# Mutating a nanobody against a Vibrionaceae DUF4157 protein

The nanobody covers a patch of helices and loops on its target, a DUF4157 domain-containing protein from Vibrionaceae, where nonpolar side chains lie among acidic ones.

Target: MINEVSQWIEFTVAQYMPHARKCSELASHLKGYYPEEFLENSYFLVTNDIPKPQIISSDPFLNAFIEMDVDGITYKNLYFVKPHVANNLALHVHELVHVAQWSMLGAQGFITRYISEVGSLGYDKAPLELMAYEIDNKFQSGTEVFDILGIVKQRI

Starting nanobody: EVQLVESGGGLVQPGGSLRLSCAASGFTISDNIMSWVRQAPGKGLEWIGRIRSDDSTLYNPSLESLVTISRDNSKNTLYLQMNSLRAEDTATYYCARMDFEKRHWYASIHFYWGQGTTVTVSS

Here is the predicted structure of the unmutated complex.
Amino acid sequence: MINEVSQWIEFTVAQYMPHARKCSELASHLKGYYPEEFLENSYFLVTNDIPKPQIISSDPFLNAFIEMDVDGITYKNLYFVKPHVANNLALHVHELVHVAQWSMLGAQGFITRYISEVGSLGYDKAPLELMAYEIDNKFQSGTEVFDILGIVKQRI
Amino acid sequence: EVQLVESGGGLVQPGGSLRLSCAASGFTISDNIMSWVRQAPGKGLEWIGRIRSDDSTLYNPSLESLVTISRDNSKNTLYLQMNSLRAEDTATYYCARMDFEKRHWYASIHFYWGQGTTVTVSS
């Protein structure tokens, strides 16, 4: 299952990357939060049809996650967002936390941890998602710039 | 209050068939994604399948030939038909409502569970 998910993700990223936009387009709005080099190597694509692996598990929580409708999802350094939220910087901050998590854990490491967290704790309590949610919340409510990659590195 | 009550379990011989029922109250089953899940003694939860409000079904591939999920909207009741039962199908069977509460750019996932009904497949 993990190898099948990983292969699907590699194929999907390769298929969509030529159509993606660079996150460096957001650099003026995210200065201080994310390094410019990190944004230059991160990508997003705006679509209503967010691709998901068509995998059926015996785990009811993982199947619920696959069934769930989402406004964004991150695969490695490419994330997909729906048009109605594509101009919301907090969503981009949220998904870029996942880009950092993917990078720091590696693809197999991230997939293994994410499936374990969602399967045992549910999506709402998965530590990887809680980290991204907490950071985007702080971004939305705060007036001070803070180092997101540093926080992710410390907490991961 | 959302409530789910499973019934129809019991002792059945190998090769037999059984239909489980799940009576729902506090909500309309046809407006929700409904699932069947089982737990064999000493094992984790195993997803059997689900039915959406548009009647589309999806099943665990290992069980697809043995099970059918249906509902009777006039009785607000979900069903699980099981055929060609084997000893390994001995388990407690739960129906569940899968809830997706929209939050910002993600959804909260919550299951409302019944108490379960026990099926024992034994000669």

All structures and binding outcomes here come from computation, not experiment. Numbering is sequential along each chain, with no antibody scheme. Each mutant is made from and compared with the template, the best design so far, and only improvements carry forward.

## Mutant 1: Ile109 to Leu

In the binder's CDR3 loop, Ile109 rests against target Ala64, Phe65 and Met68, and its backbone hydrogen-bonds to target Asp124. What does leucine do here?

Prediction: The mutant is far less likely to bind, by the model. No reliable bound arrangement emerges, hinting that side-chain shape matters here.

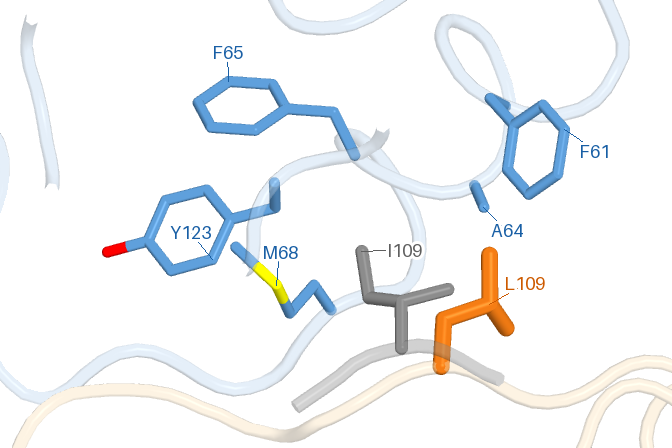
Ile109 to Leu, with the old side chain gray, the new one orange, and target Phe61, Ala64, Phe65, Met68 and Tyr123 blue. Dashes in these pictures mark polar contacts in a single prediction; a bond that most other predictions lack is treated as absent in the text.

## Mutant 2: Ala107 to His

Ala107 in CDR3 touches target Met68. How does histidine compare?

Prediction: It is predicted to bind better and becomes the template. His107 keeps target Met68, adds Val70 and Tyr123, and makes a backbone hydrogen bond to Tyr133, while binder Phe111 leaves target Pro60. The larger residue probably fills unused space.

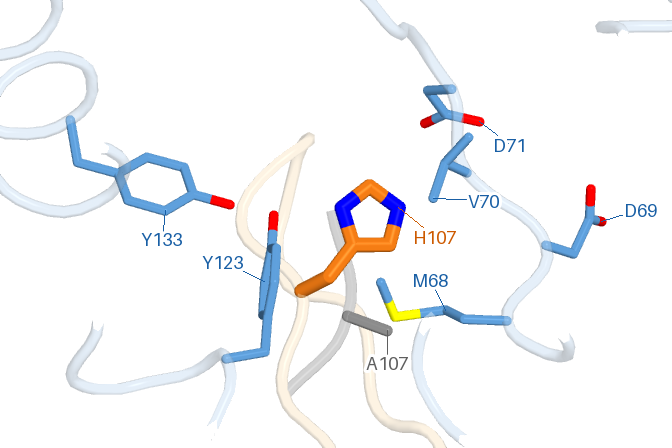
Ala107 to His beside target Met68, Val70, Tyr123 and Tyr133.

## Mutant 3: His107 to Ile

His107 contacts target Met68, Val70, Tyr123 and Tyr133. What happens with isoleucine?

Prediction: Modelled binding is about the same, so histidine stays. Ile107 keeps only target Met68 and Val70. Binder Ile109 loses its hydrogen bond, but binder Lys102 gains a salt bridge to target Asp69; gains and losses may cancel.

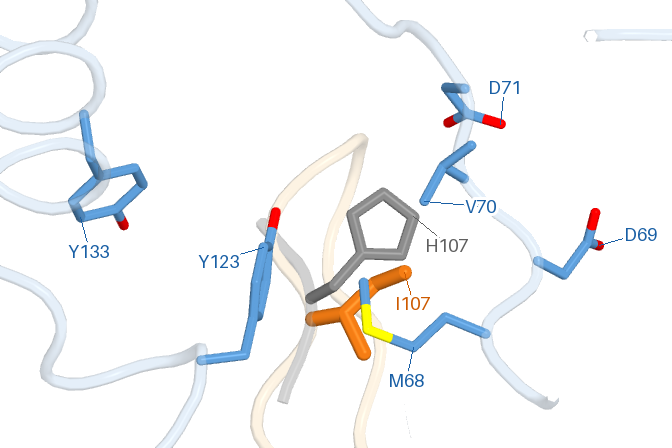
His107 to Ile near target Met68, Asp69, Val70 and Tyr123.

## Mutant 4: Tyr106 to Phe

Tyr106 in CDR3 lies against target Tyr133. What follows when phenylalanine removes its hydroxyl?

Prediction: Weaker binding is predicted. Phe106 touches target Tyr133 and also Tyr123, so the contacts do not explain the decline.

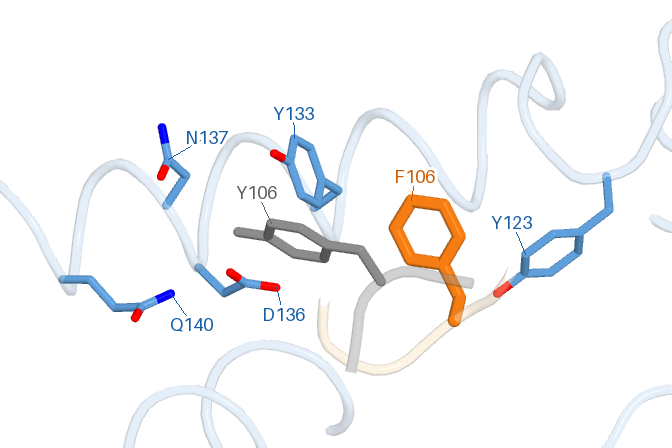
Tyr106 to Phe with target Tyr123, Tyr133 and Asn137.

## Mutant 5: Leu58 to Val

Leu58 in CDR2 meets Ile56 in a target loop. How does valine fare?

Prediction: This mutant is predicted to bind worse. Val58 still reaches target Ile56, though perhaps less snugly with its shorter side chain.

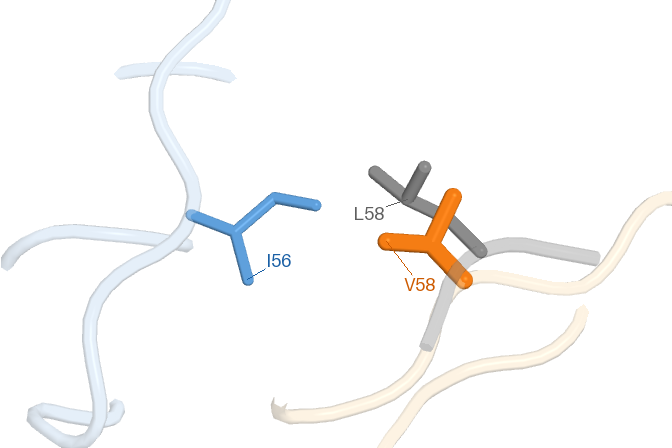
Leu58 to Val beside target Ile56.

## Mutant 6: Trp105 to Gly

Trp105 in CDR3 spans target Asn88, Ala90, Leu91 and Gln140 and hydrogen-bonds to Asp136. What is the effect of glycine?

Prediction: Binding becomes more likely, by the model, and Gly105 joins the template. Glycine only grazes target Tyr133, but binder Lys102 gains a salt bridge and hydrogen bond to target Asp69, and binder Ser108 a hydrogen bond to target Asp124. A less bulky, more flexible loop may settle better against these acidic residues.

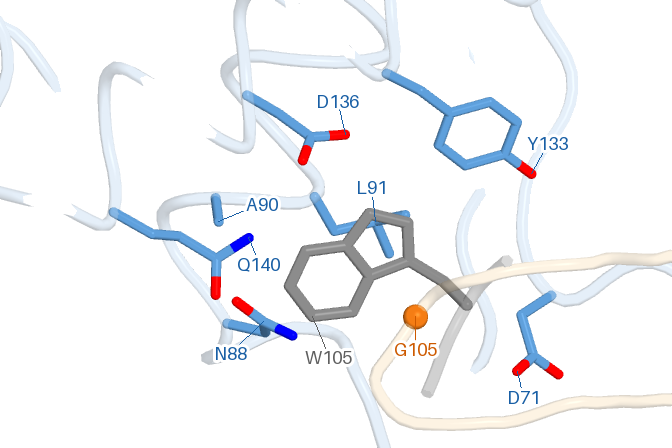
Trp105 to Gly among target Asn88, Ala90, Leu91, Tyr133 and Asp136.

## Mutant 7: Ile109 to Leu

Ile109 now contacts target Ala64, Phe65, Met68 and Tyr123, with its backbone bonded to Asp124. How does leucine fare in this template?

Prediction: The mutant is predicted to bind more weakly. Leu109 loses target Phe65, and binder Phe100 shifts from target Ala64 and Glu67 to Asp69 and Val70. Leucine's different branching seems to disturb the local packing.

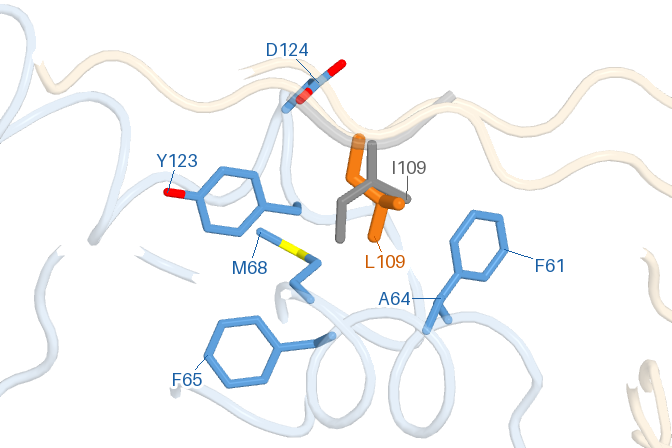
Ile109 to Leu with target Ala64, Phe65, Met68, Tyr123 and Asp124.

## Mutant 8: Ser108 to Asn

Ser108 in CDR3 hydrogen-bonds to target Asp124. What does asparagine change?

Prediction: Far worse binding is expected. Asn108 touches target Asp124 without bonding to it, and binder Ile109 loses its backbone bond there too. The longer side chain probably spoils the geometry of both bonds.

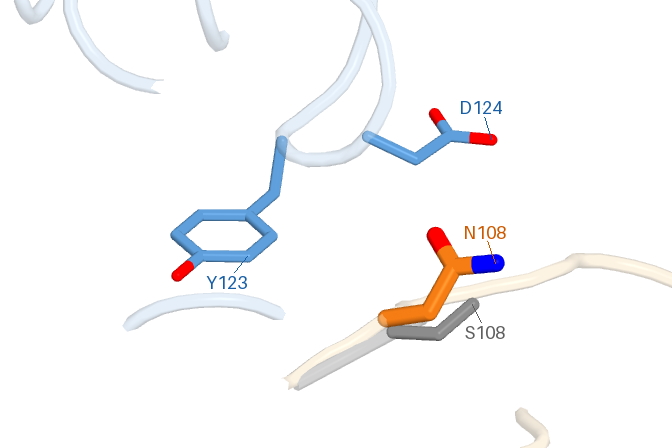
Ser108 to Asn beside target Tyr123 and Asp124.

## Mutant 9: Phe111 to Ile

Phe111 in CDR3 sits on Phe61 and Ala64 of a target helix. What if it becomes isoleucine?

Prediction: The model finds binding about equally likely, and Phe111 stays. Ile111 keeps target Phe61 but loses Ala64, while binder Met98 gains target Glu67. A sizeable nonpolar group appears sufficient without a ring.

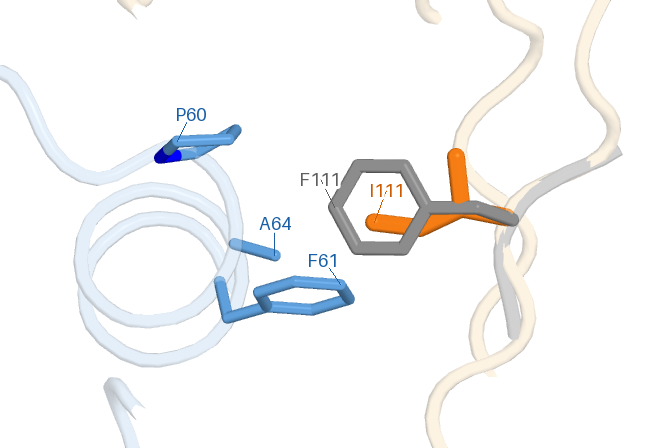
Phe111 to Ile against target Pro60, Phe61 and Ala64.

## Mutant 10: Leu58 to Tyr

Leu58 leans on target Ile56. How does tyrosine do at this CDR2 position?

Prediction: It is predicted to bind far more weakly. Tyr58 makes no consistent contact, and binder framework residue Trp47 also loses target Ile56. Given the valine result, this spot probably suits leucine's intermediate size.

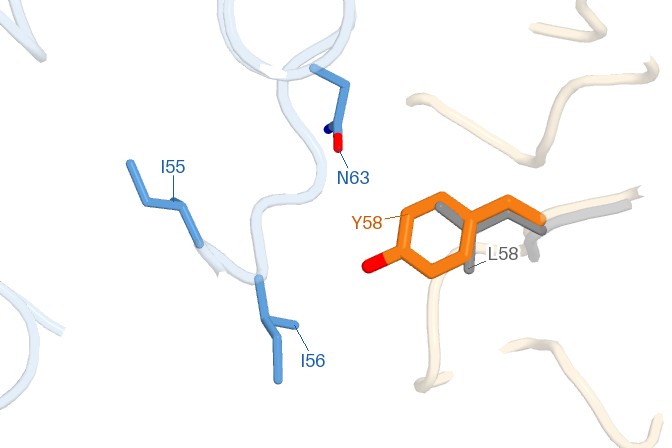
Leu58 to Tyr near target Ile55, Ile56 and Asn63.

## Mutant 11: Tyr106 to Phe

Tyr106, now next to Gly105 in the binder, touches target Tyr133. What does phenylalanine do in this setting?

Prediction: Predicted binding is essentially unchanged, as is the contact with target Tyr133. Tyrosine stays. The contrast with mutant 4 suggests that this mutation's effect depends on its neighbor at 105.

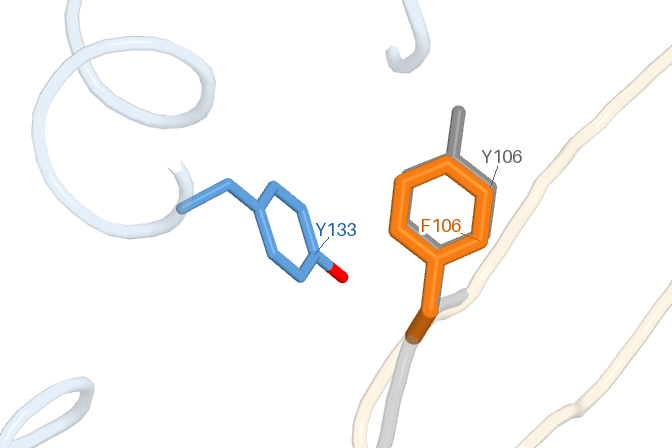
Tyr106 to Phe beside target Tyr133.

## Mutant 12: Phe111 to Thr

Phe111 covers target Phe61 and Ala64. What comes of threonine?

Prediction: By the model, binding is far less likely, and the nanobody cannot be placed with confidence. Unlike isoleucine, threonine is probably too small and polar for this hydrophobic patch.

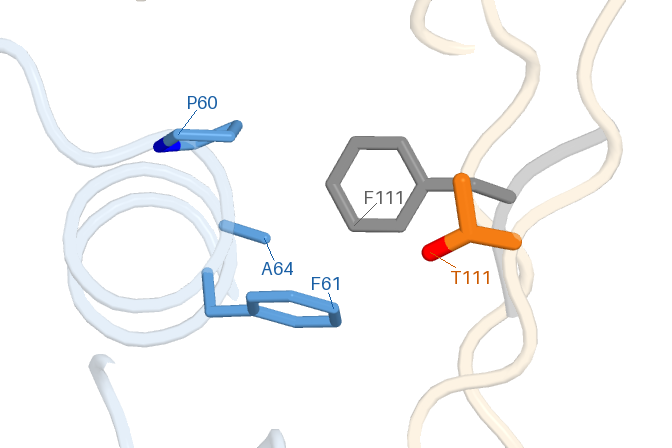
Phe111 to Thr with target Pro60, Phe61 and Ala64.

## Mutant 13: Tyr106 to Arg

Tyr106 rests on target Tyr133. How does arginine compare?

Prediction: The mutant is predicted to bind more tightly and becomes the template. Arg106 keeps target Tyr133. Binder Lys102 loses its bonds to target Asp69 but escapes the like charge of target Lys82. That relief, or added positive charge near an acidic surface, may help, although Arg106 shows no salt bridge.

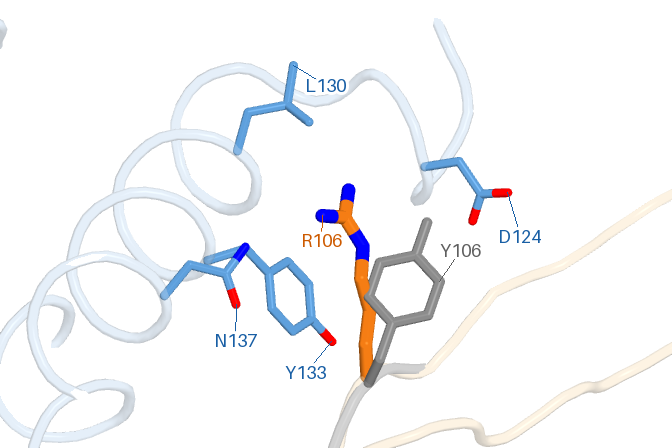
Tyr106 to Arg among target Asp124, Leu130, Tyr133 and Asn137.

## Mutant 14: Ile109 to Leu

Ile109 contacts target Ala64, Phe65, Met68, Tyr123 and Asp124. What does leucine do with Arg106 in the binder?

Prediction: Much weaker binding is predicted. Leu109 again misses target Phe65, and binder Ile33 and Phe100 both lose target Glu67. Setbacks in three templates suggest a specific fit for isoleucine.

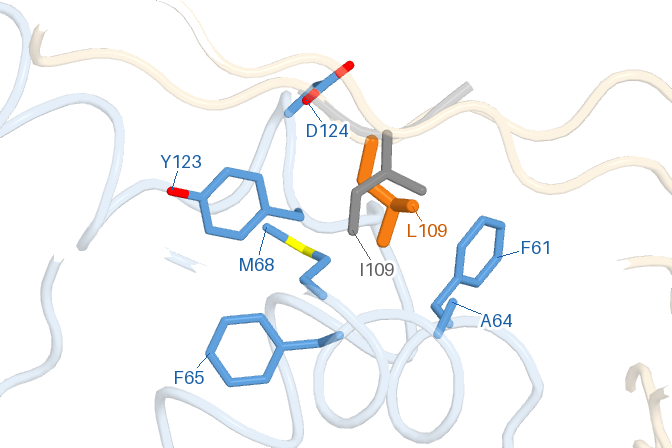
Ile109 to Leu near target Ala64, Phe65, Met68 and Tyr123.

## Mutant 15: Tyr59 to Lys

Tyr59 in CDR2 lightly brushes target Ile56. What happens with lysine?

Prediction: Computed binding holds about level, so Tyr59 stays. Lys59 also just skims target Ile56, suggesting a peripheral position.

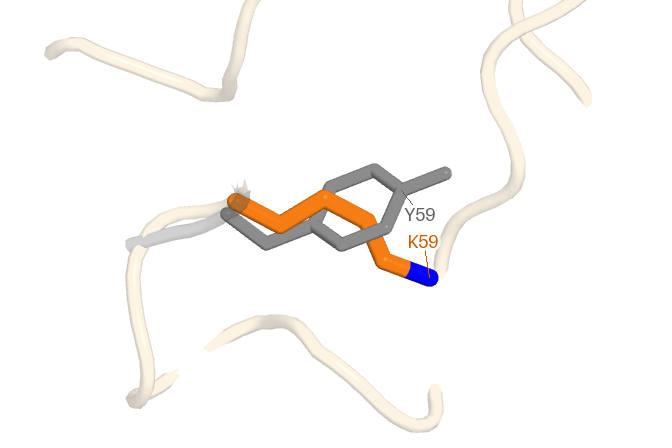
Tyr59 to Lys, with no target residue near enough to draw.

## Mutant 16: Ile33 to Leu

Ile33 in CDR1 lies against target Glu67. What is leucine's effect?

Prediction: The mutant is predicted to bind about as well, and Ile33 remains. Leu33 makes the same contact, which seems indifferent to branching.

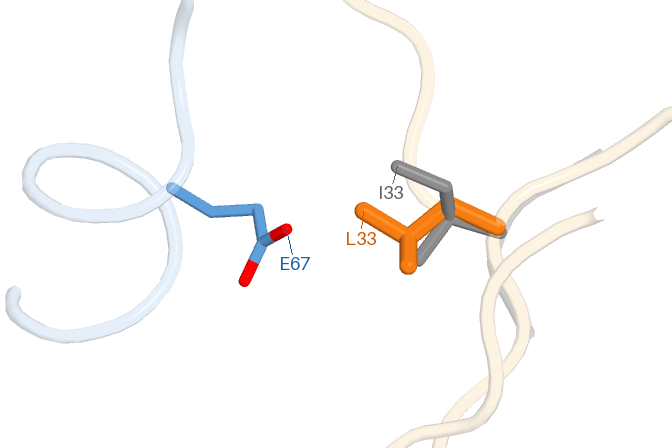
Ile33 to Leu beside target Glu67.

## Mutant 17: Arg52 to His

Arg52 in CDR2 forms a salt bridge with target Glu67. How does histidine fare?

Prediction: The model makes this mutant far less likely to bind and yields no dependable complex. Shorter and mostly uncharged, histidine probably cannot maintain the salt bridge.

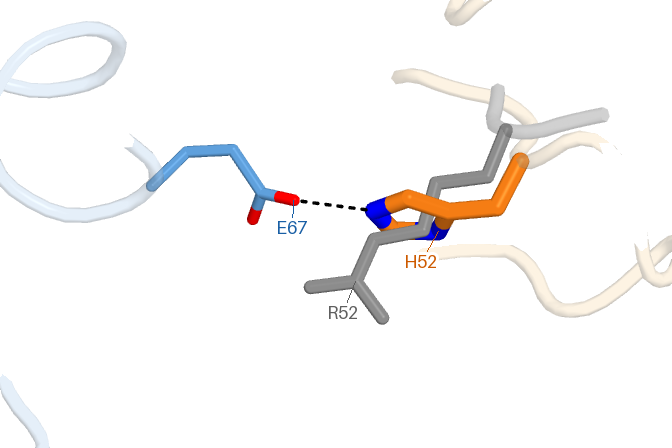
Arg52 to His beside target Glu67.

## What this target wants from a binder

The best design is mutant 13, combining Trp105 to Gly, Tyr106 to Arg and Ala107 to His. It is predicted to bind far better than the starting nanobody, with a confidently modelled interface.

Final nanobody: EVQLVESGGGLVQPGGSLRLSCAASGFTISDNIMSWVRQAPGKGLEWIGRIRSDDSTLYNPSLESLVTISRDNSKNTLYLQMNSLRAEDTATYYCARMDFEKRHGRHSIHFYWGQGTTVTVSS

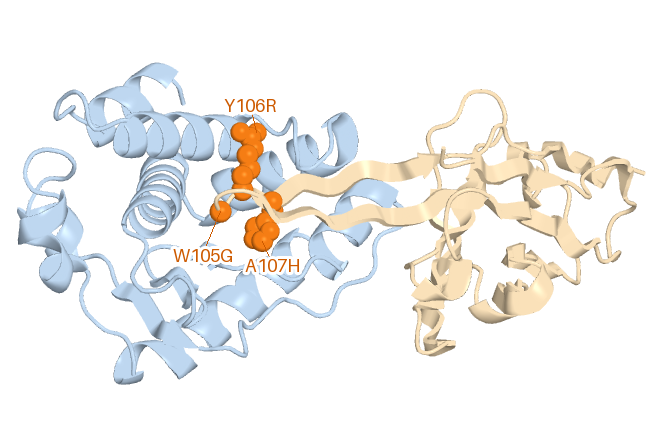
The final complex, with the target pale blue, the binder pale orange and the mutated side chains as orange spheres.

The predictions favor well-fitted nonpolar side chains over the target's hydrophobic stretch: isoleucine at binder position 109, phenylalanine or isoleucine at 111, and leucine at 58. Binder framework residues Val37, Leu45 and Trp47 also cover target Pro60, though they were not varied.

Facing the acidic residues, they favor binder Arg52, which joins Arg50 in pairing with target Glu67, and the small Ser108 at target Asp124. Elsewhere in CDR3, they prefer glycine to tryptophan at 105, arginine to the aromatic residues tried at 106, and histidine or isoleucine to alanine at 107. Leucine at 33 and lysine at 59 are tolerated.

The predictions advise against leucine at 109, threonine at 111, asparagine at 108, histidine at 52, and valine or tyrosine at 58.